Biochemist: The target is a bacterial protein of the PD-(D/E)XK nuclease family, possibly a single domain. Its sequence: MDAVFADGDDWIVVDWKTGRVPGPGEMPAVSLQLAVYRYAWARVLSARLGRPVELHRVRAAFHYVRAGRTVEPADLPDAEEL

Our starting nanobody, numbered sequentially: QVQLQESGGGLVQAGGSLRLSCAASGTISGIIFMGWYRQAPGKERELVAGIYSNGNTHYADSVKSRFTISRDNAKNTVYLQMNSLKPEDTAVYYCAANRILRGPTTYWGQGTQVTVSS

Where is the site?

Structural biologist: On a set of strands and adjoining loops, including target F5, I12, V14, W16 and H63 to T70. All structures and binding effects here are computed, not measured. Each step alters the parent, the best binder so far.

Biochemist: Do N56D in CDR2 and N98T and P104S in CDR3 strengthen or weaken the complex?

Structural biologist: They are predicted to strengthen it, and become part of the parent. D56 settles against target M1 and W16. T98 keeps the hydrogen bond to target H63, though not those to G68 and T70, while S104 still touches T70. Credit can't be divided.

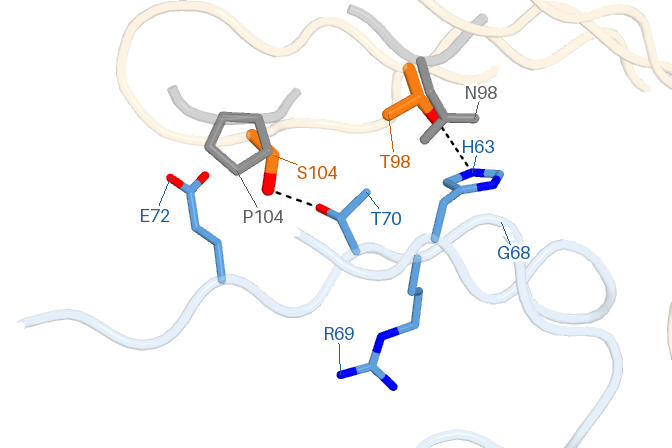
N98T and P104S near target H63 and T70, with old side chains gray, new ones orange and the target blue. Only one of the repeated predictions is pictured each time, with dashes for its possible hydrogen bonds; the text counts only contacts that most of the models share.

Biochemist: What happens to binding with Y52V, T98S and S104T?

Structural biologist: It likely drops sharply. Valine keeps target W16 but loses H63, and serine at 98 only grazes that histidine. Both smaller side chains probably leave it poorly held.

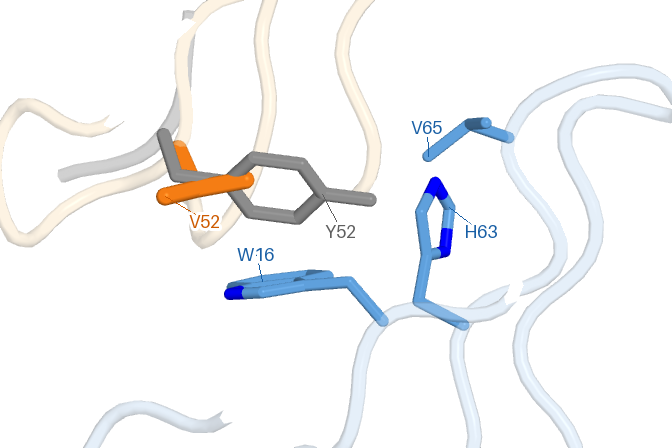
Y52V beside target W16, H63 and V65.

Biochemist: What's the likely effect of Y52F, S104D and, in CDR1, G30D?

Structural biologist: Likely a large loss. Without the hydroxyl, F52 cannot hydrogen-bond to target H63, and D104 brings negative charge near target E72. Either could hurt. Position 30 makes no lasting contact.

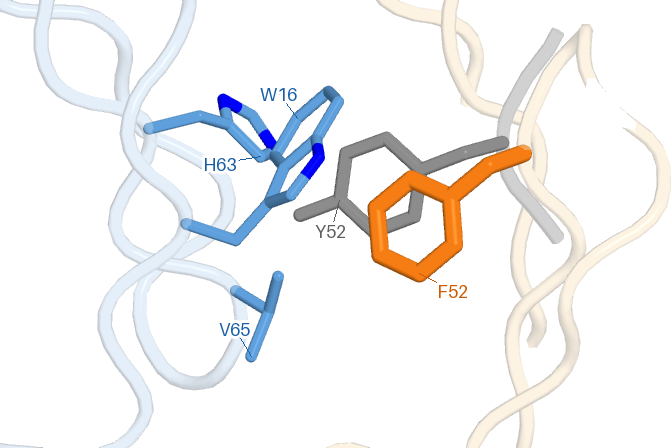
Y52F beside target W16, H63 and V65.

Biochemist: Would you expect F33Q, I100T and S104G to destabilise the complex?

Structural biologist: Yes, severely, in the model. Q33 loses target V65 and G104 nearly leaves T70. T100 gains a backbone hydrogen bond to target R59, but puts a polar group by nonpolar I12.

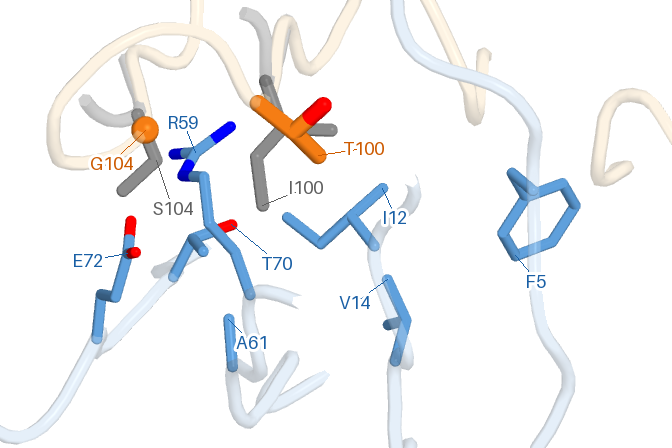
I100T and S104G near target I12, R59 and T70.

Biochemist: Is the N54H, I100E, L101P variant a stronger binder than the parent?

Structural biologist: No, it's predicted far weaker, with no reliable placement. Plausibly glutamate suits target I12 poorly, and proline disturbs the loop where L101 met target D7 and R59.

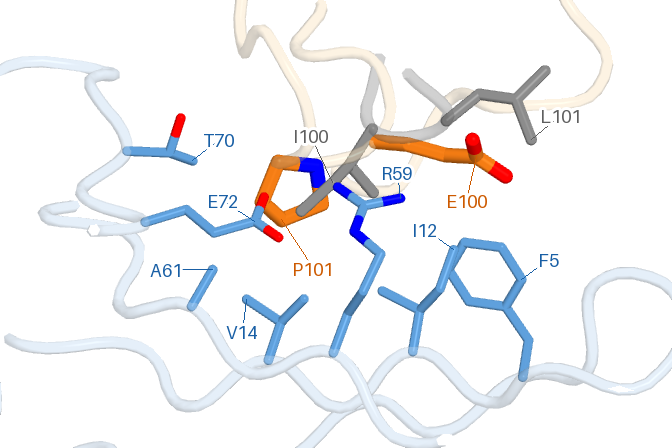
L101P and I100E, laid onto the parent's pose, near target I12 and R59.

Biochemist: Are I32L, I100V and T106D an upgrade or a downgrade?

Structural biologist: A predicted upgrade, giving a new parent. L32 adds target W16 to F5 and V14, while V100 reaches F5 and V14 besides I12, probably improving the hydrophobic fit. D106 trades a hydrogen bond with target G68's backbone for bonds to T70's backbone and side chain, and lies against R69.

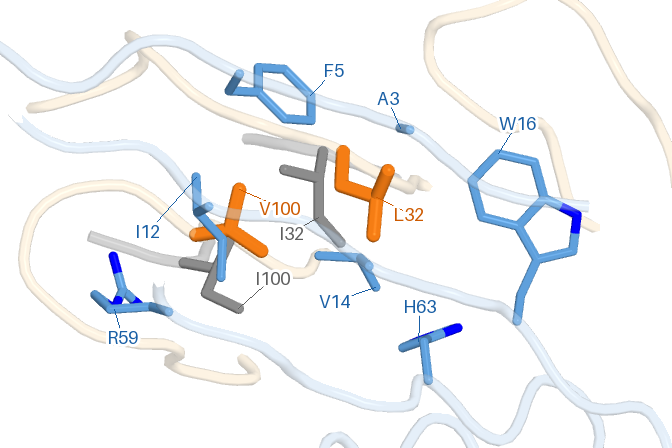
I100V and I32L among target F5, I12, V14 and W16.

Biochemist: Do R102E, S104K and D106Y tighten or loosen the complex?

Structural biologist: They loosen it greatly, by prediction. Position 102 loses its backbone hydrogen bond to target D7, and lysine loses serine's bonds to R59 and E72. Y106 reaches target H63 but abandons T70.

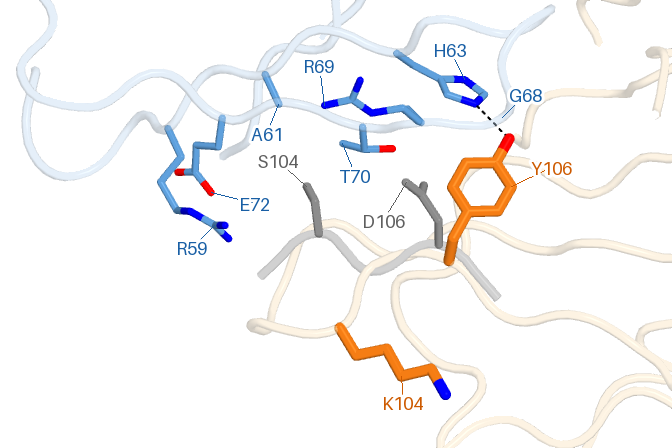
D106Y and S104K near target R59, H63, T70 and E72.

Biochemist: What happens to binding with D56R, T98N and D106T?

Structural biologist: It likely falls steeply. R56 loses target W16, N98 bonds to T70 instead of H63, and T106 returns to G68's backbone. Binder L32 also slips off target V14 and W16.

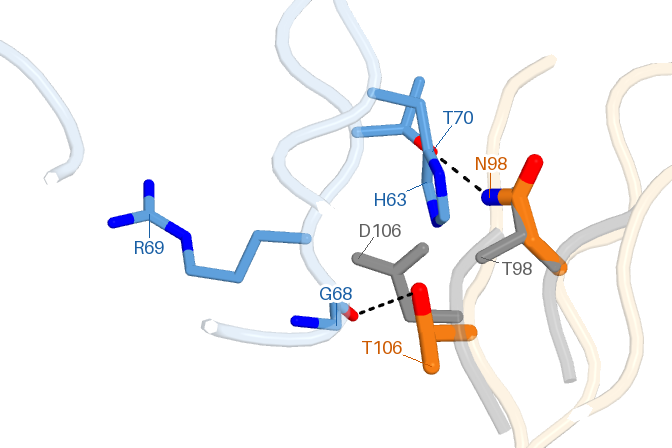
D106T and T98N near target H63, G68 and T70.

Biochemist: What's the likely effect of D56N, S104P and D106T?

Structural biologist: Likely a loss. N56 gives up target W16, and T106 gives up R69 and T70. Proline touches target I12 and T70 but has no hydroxyl for R59 and E72.

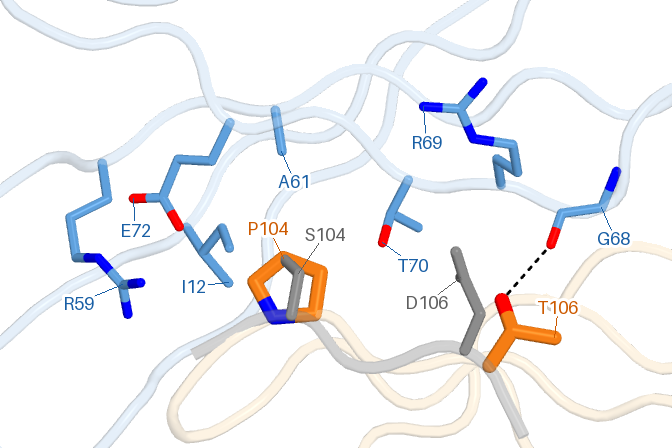
S104P and D106T near target I12, R59, T70 and E72.

Biochemist: Would F33H, Y52V and L101D destabilise the complex?

Structural biologist: Yes, it's likely much less stable, and no convincing pose emerges. Both rings covering target H63 and V65 are replaced, and D101 might repel target D7.

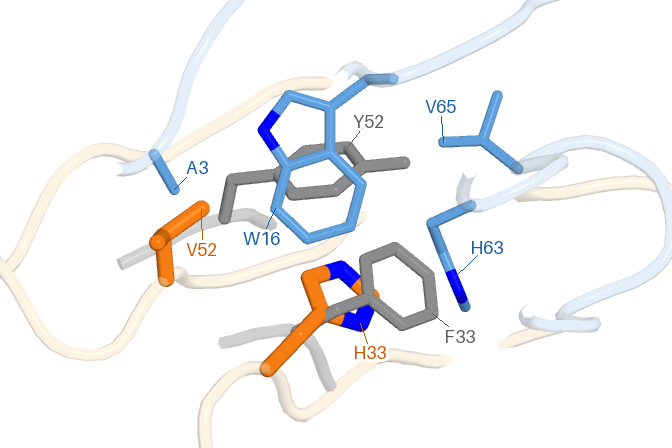
Y52V and F33H near target W16, H63 and V65.

Biochemist: Does the T98N, S104P, D106T variant bind more strongly than the parent?

Structural biologist: No, it's modelled as far weaker. N98 still hydrogen-bonds to target H63, but the bonds from 104 to R59 and E72, and from 106 to T70, disappear.

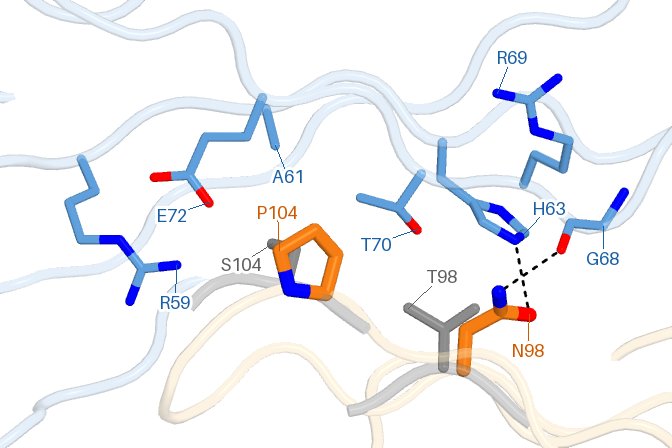
S104P and T98N near target R59, H63, T70 and E72.

Biochemist: Are Y52D, D56E and L101F an upgrade or a downgrade?

Structural biologist: A large predicted downgrade. D52 loses target H63 and V65, and F101 leaves D7. E56 keeps its charge yet loses target W16, so charge alone seems insufficient there.

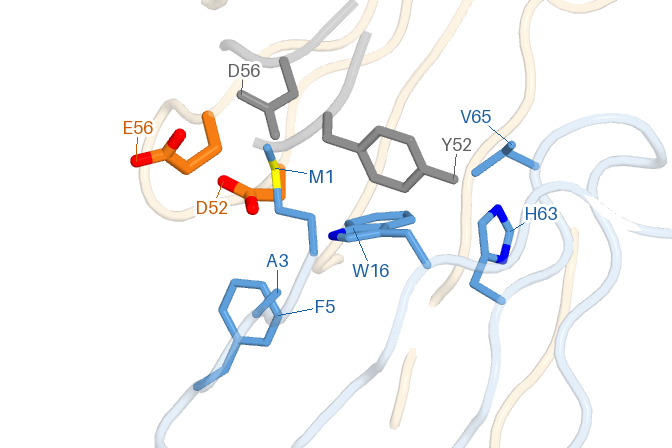
Y52D and D56E near target M1, W16, H63 and V65.

Biochemist: Do D56M, L101W and S104K strengthen or weaken the complex?

Structural biologist: They weaken it, in the model. Methionine preserves contact with target M1 and W16, but W101 leaves D7 and K104 finds no stable partner. Binder R102 gains a salt bridge to target D10 while nearing positively charged R59.

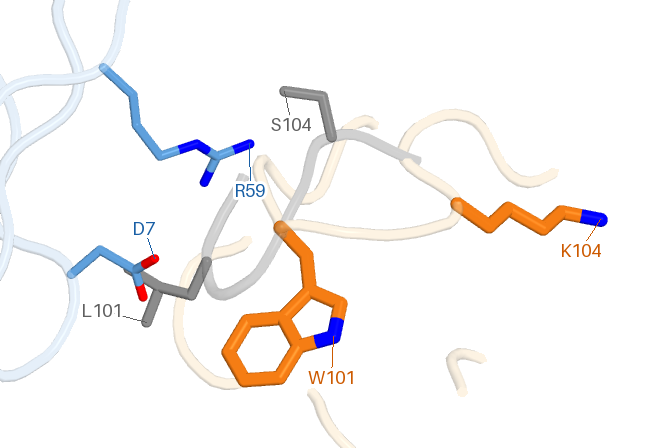
L101W and S104K near target D7 and R59, with the parent laid onto the new pose.

Biochemist: What happens to binding with D56F, T98L and R102H?

Structural biologist: It likely goes down. F56 retains target M1 and W16. Leucine rests against target H63 but cannot hydrogen-bond to it, and H102 loses the backbone bond to D7.

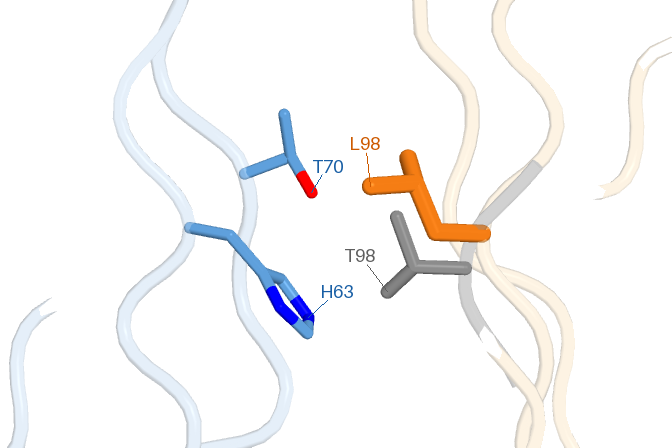
T98L beside target H63 and T70.

Biochemist: What's the likely effect of L32M, F33L and L101N?

Structural biologist: Likely a major loss, with no dependable pose. The parent's L32 and F33 span target F5, V14, W16, H63 and V65, so staying hydrophobic may not be enough, though L101N could also be responsible.

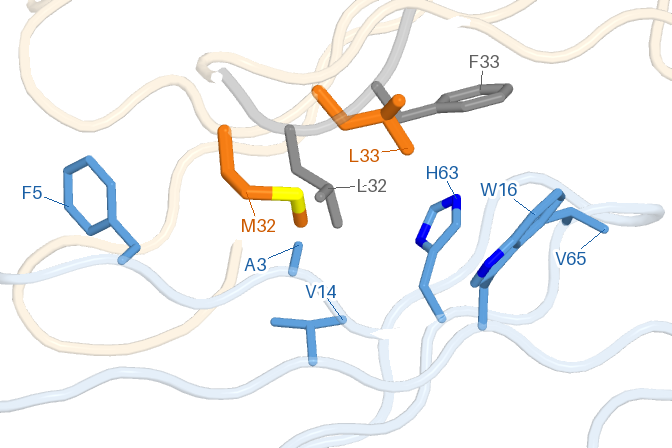
L32M and F33L near target F5, V14, W16, H63 and V65.

Biochemist: Would you expect D56N, T98N and D106T to destabilise the complex?

Structural biologist: Yes, it's likely destabilised heavily. N98 hydrogen-bonds to target H63 and T70, but N56 loses W16 and T106 merely brushes G68. D106T has fared worse alongside N98 than alongside T98, hinting that threonine suits 98, though the contacts don't clearly say why.

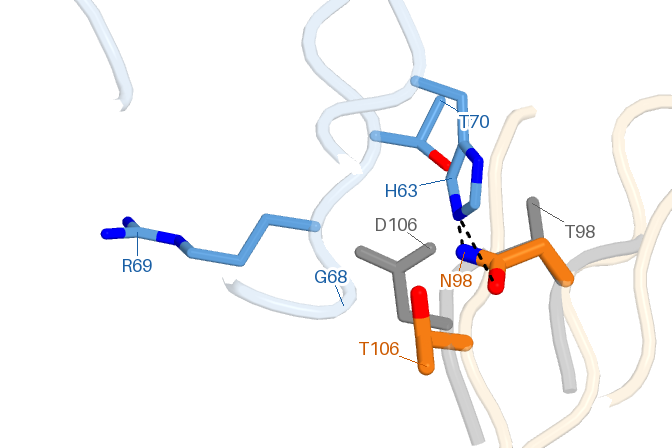
D106T and T98N near target H63, G68 and T70.

Biochemist: Is the V100I, T105Y, D106T variant a stronger binder than the parent?

Structural biologist: No, it's predicted weaker. Isoleucine matches valine's contacts and Y105 makes no lasting ones. Suspicion falls on T106, which loses target R69 and T70, while binder S104 loses its hydrogen bonds.

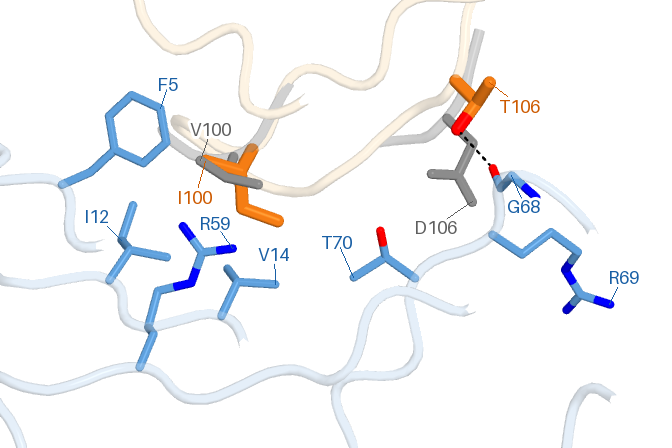
V100I and D106T near target F5, I12, R69 and T70.

Biochemist: Are L101F, G103D and S104T an upgrade or a downgrade?

Structural biologist: A predicted downgrade. F101 adds target F5, but T104 keeps the hydrogen bond to E72 without that to R59. D103 hardly touches that arginine, despite their opposite charges.

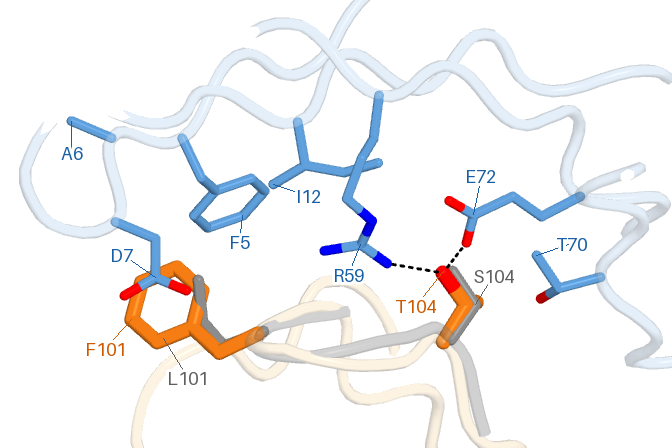
S104T and L101F near target F5, D7, R59 and E72.

Biochemist: Do L32Y, Y52N and L101V strengthen or weaken the complex?

Structural biologist: They likely weaken it. Y32 extends to target A3 and H63, and V101 keeps D7, but N52 loses H63 and V65. Broader contact at 32 apparently doesn't compensate.

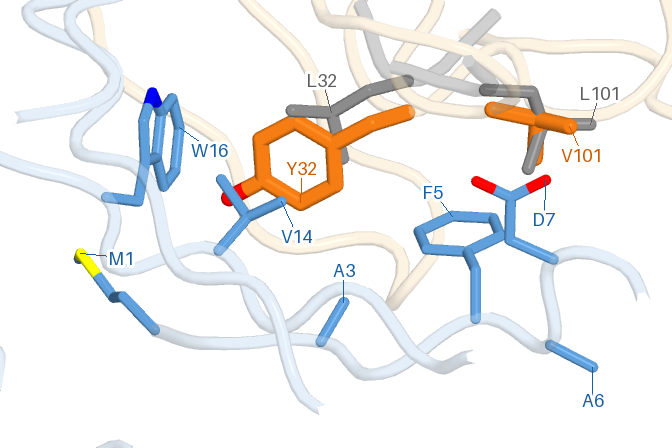
L32Y and L101V near target A3, F5, D7 and W16.

Biochemist: Which design is best overall?

Structural biologist: The one carrying I32L, N56D, N98T, I100V, P104S and T106D, predicted to bind far better than the start, with a confidently modelled interface. Its sequence: QVQLQESGGGLVQAGGSLRLSCAASGTISGILFMGWYRQAPGKERELVAGIYSNGDTHYADSVKSRFTISRDNAKNTVYLQMNSLKPEDTAVYYCAATRVLRGSTDYWGQGTQVTVSS

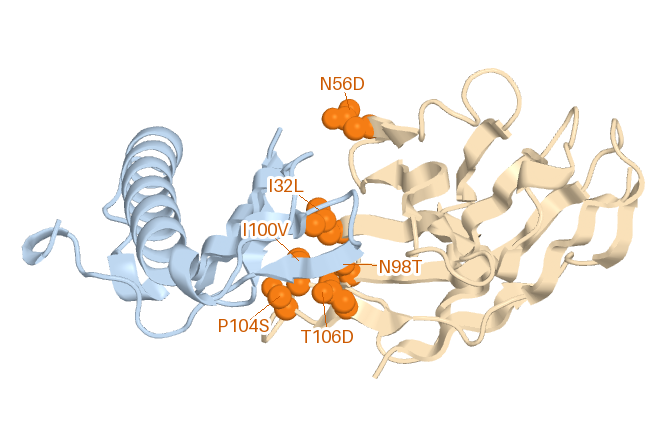
The final complex, target pale blue and binder pale orange, with side chains changed from the start as orange spheres.

Biochemist: So what does this target want?

Structural biologist: The predictions favor aliphatic side chains, L32 and V100, on the target's hydrophobic F5, I12 and V14, and aromatic F33 and Y52 over target H63 and V65. Binder Y52 and T98 hydrogen-bond to that histidine. Around this core they favor D56 against target M1 and W16, L101 by D7, a small hydroxyl at 104 between R59 and E72, and aspartate at 106 by R69 and T70. Framework Y37 and L47 hold the target's V65 loop.

Substitutions always came in groups, so individual roles are inferred. Still, the predictions argue against replacing the rings at 33 and 52, making 100 polar, putting charge at 104, or giving up D106.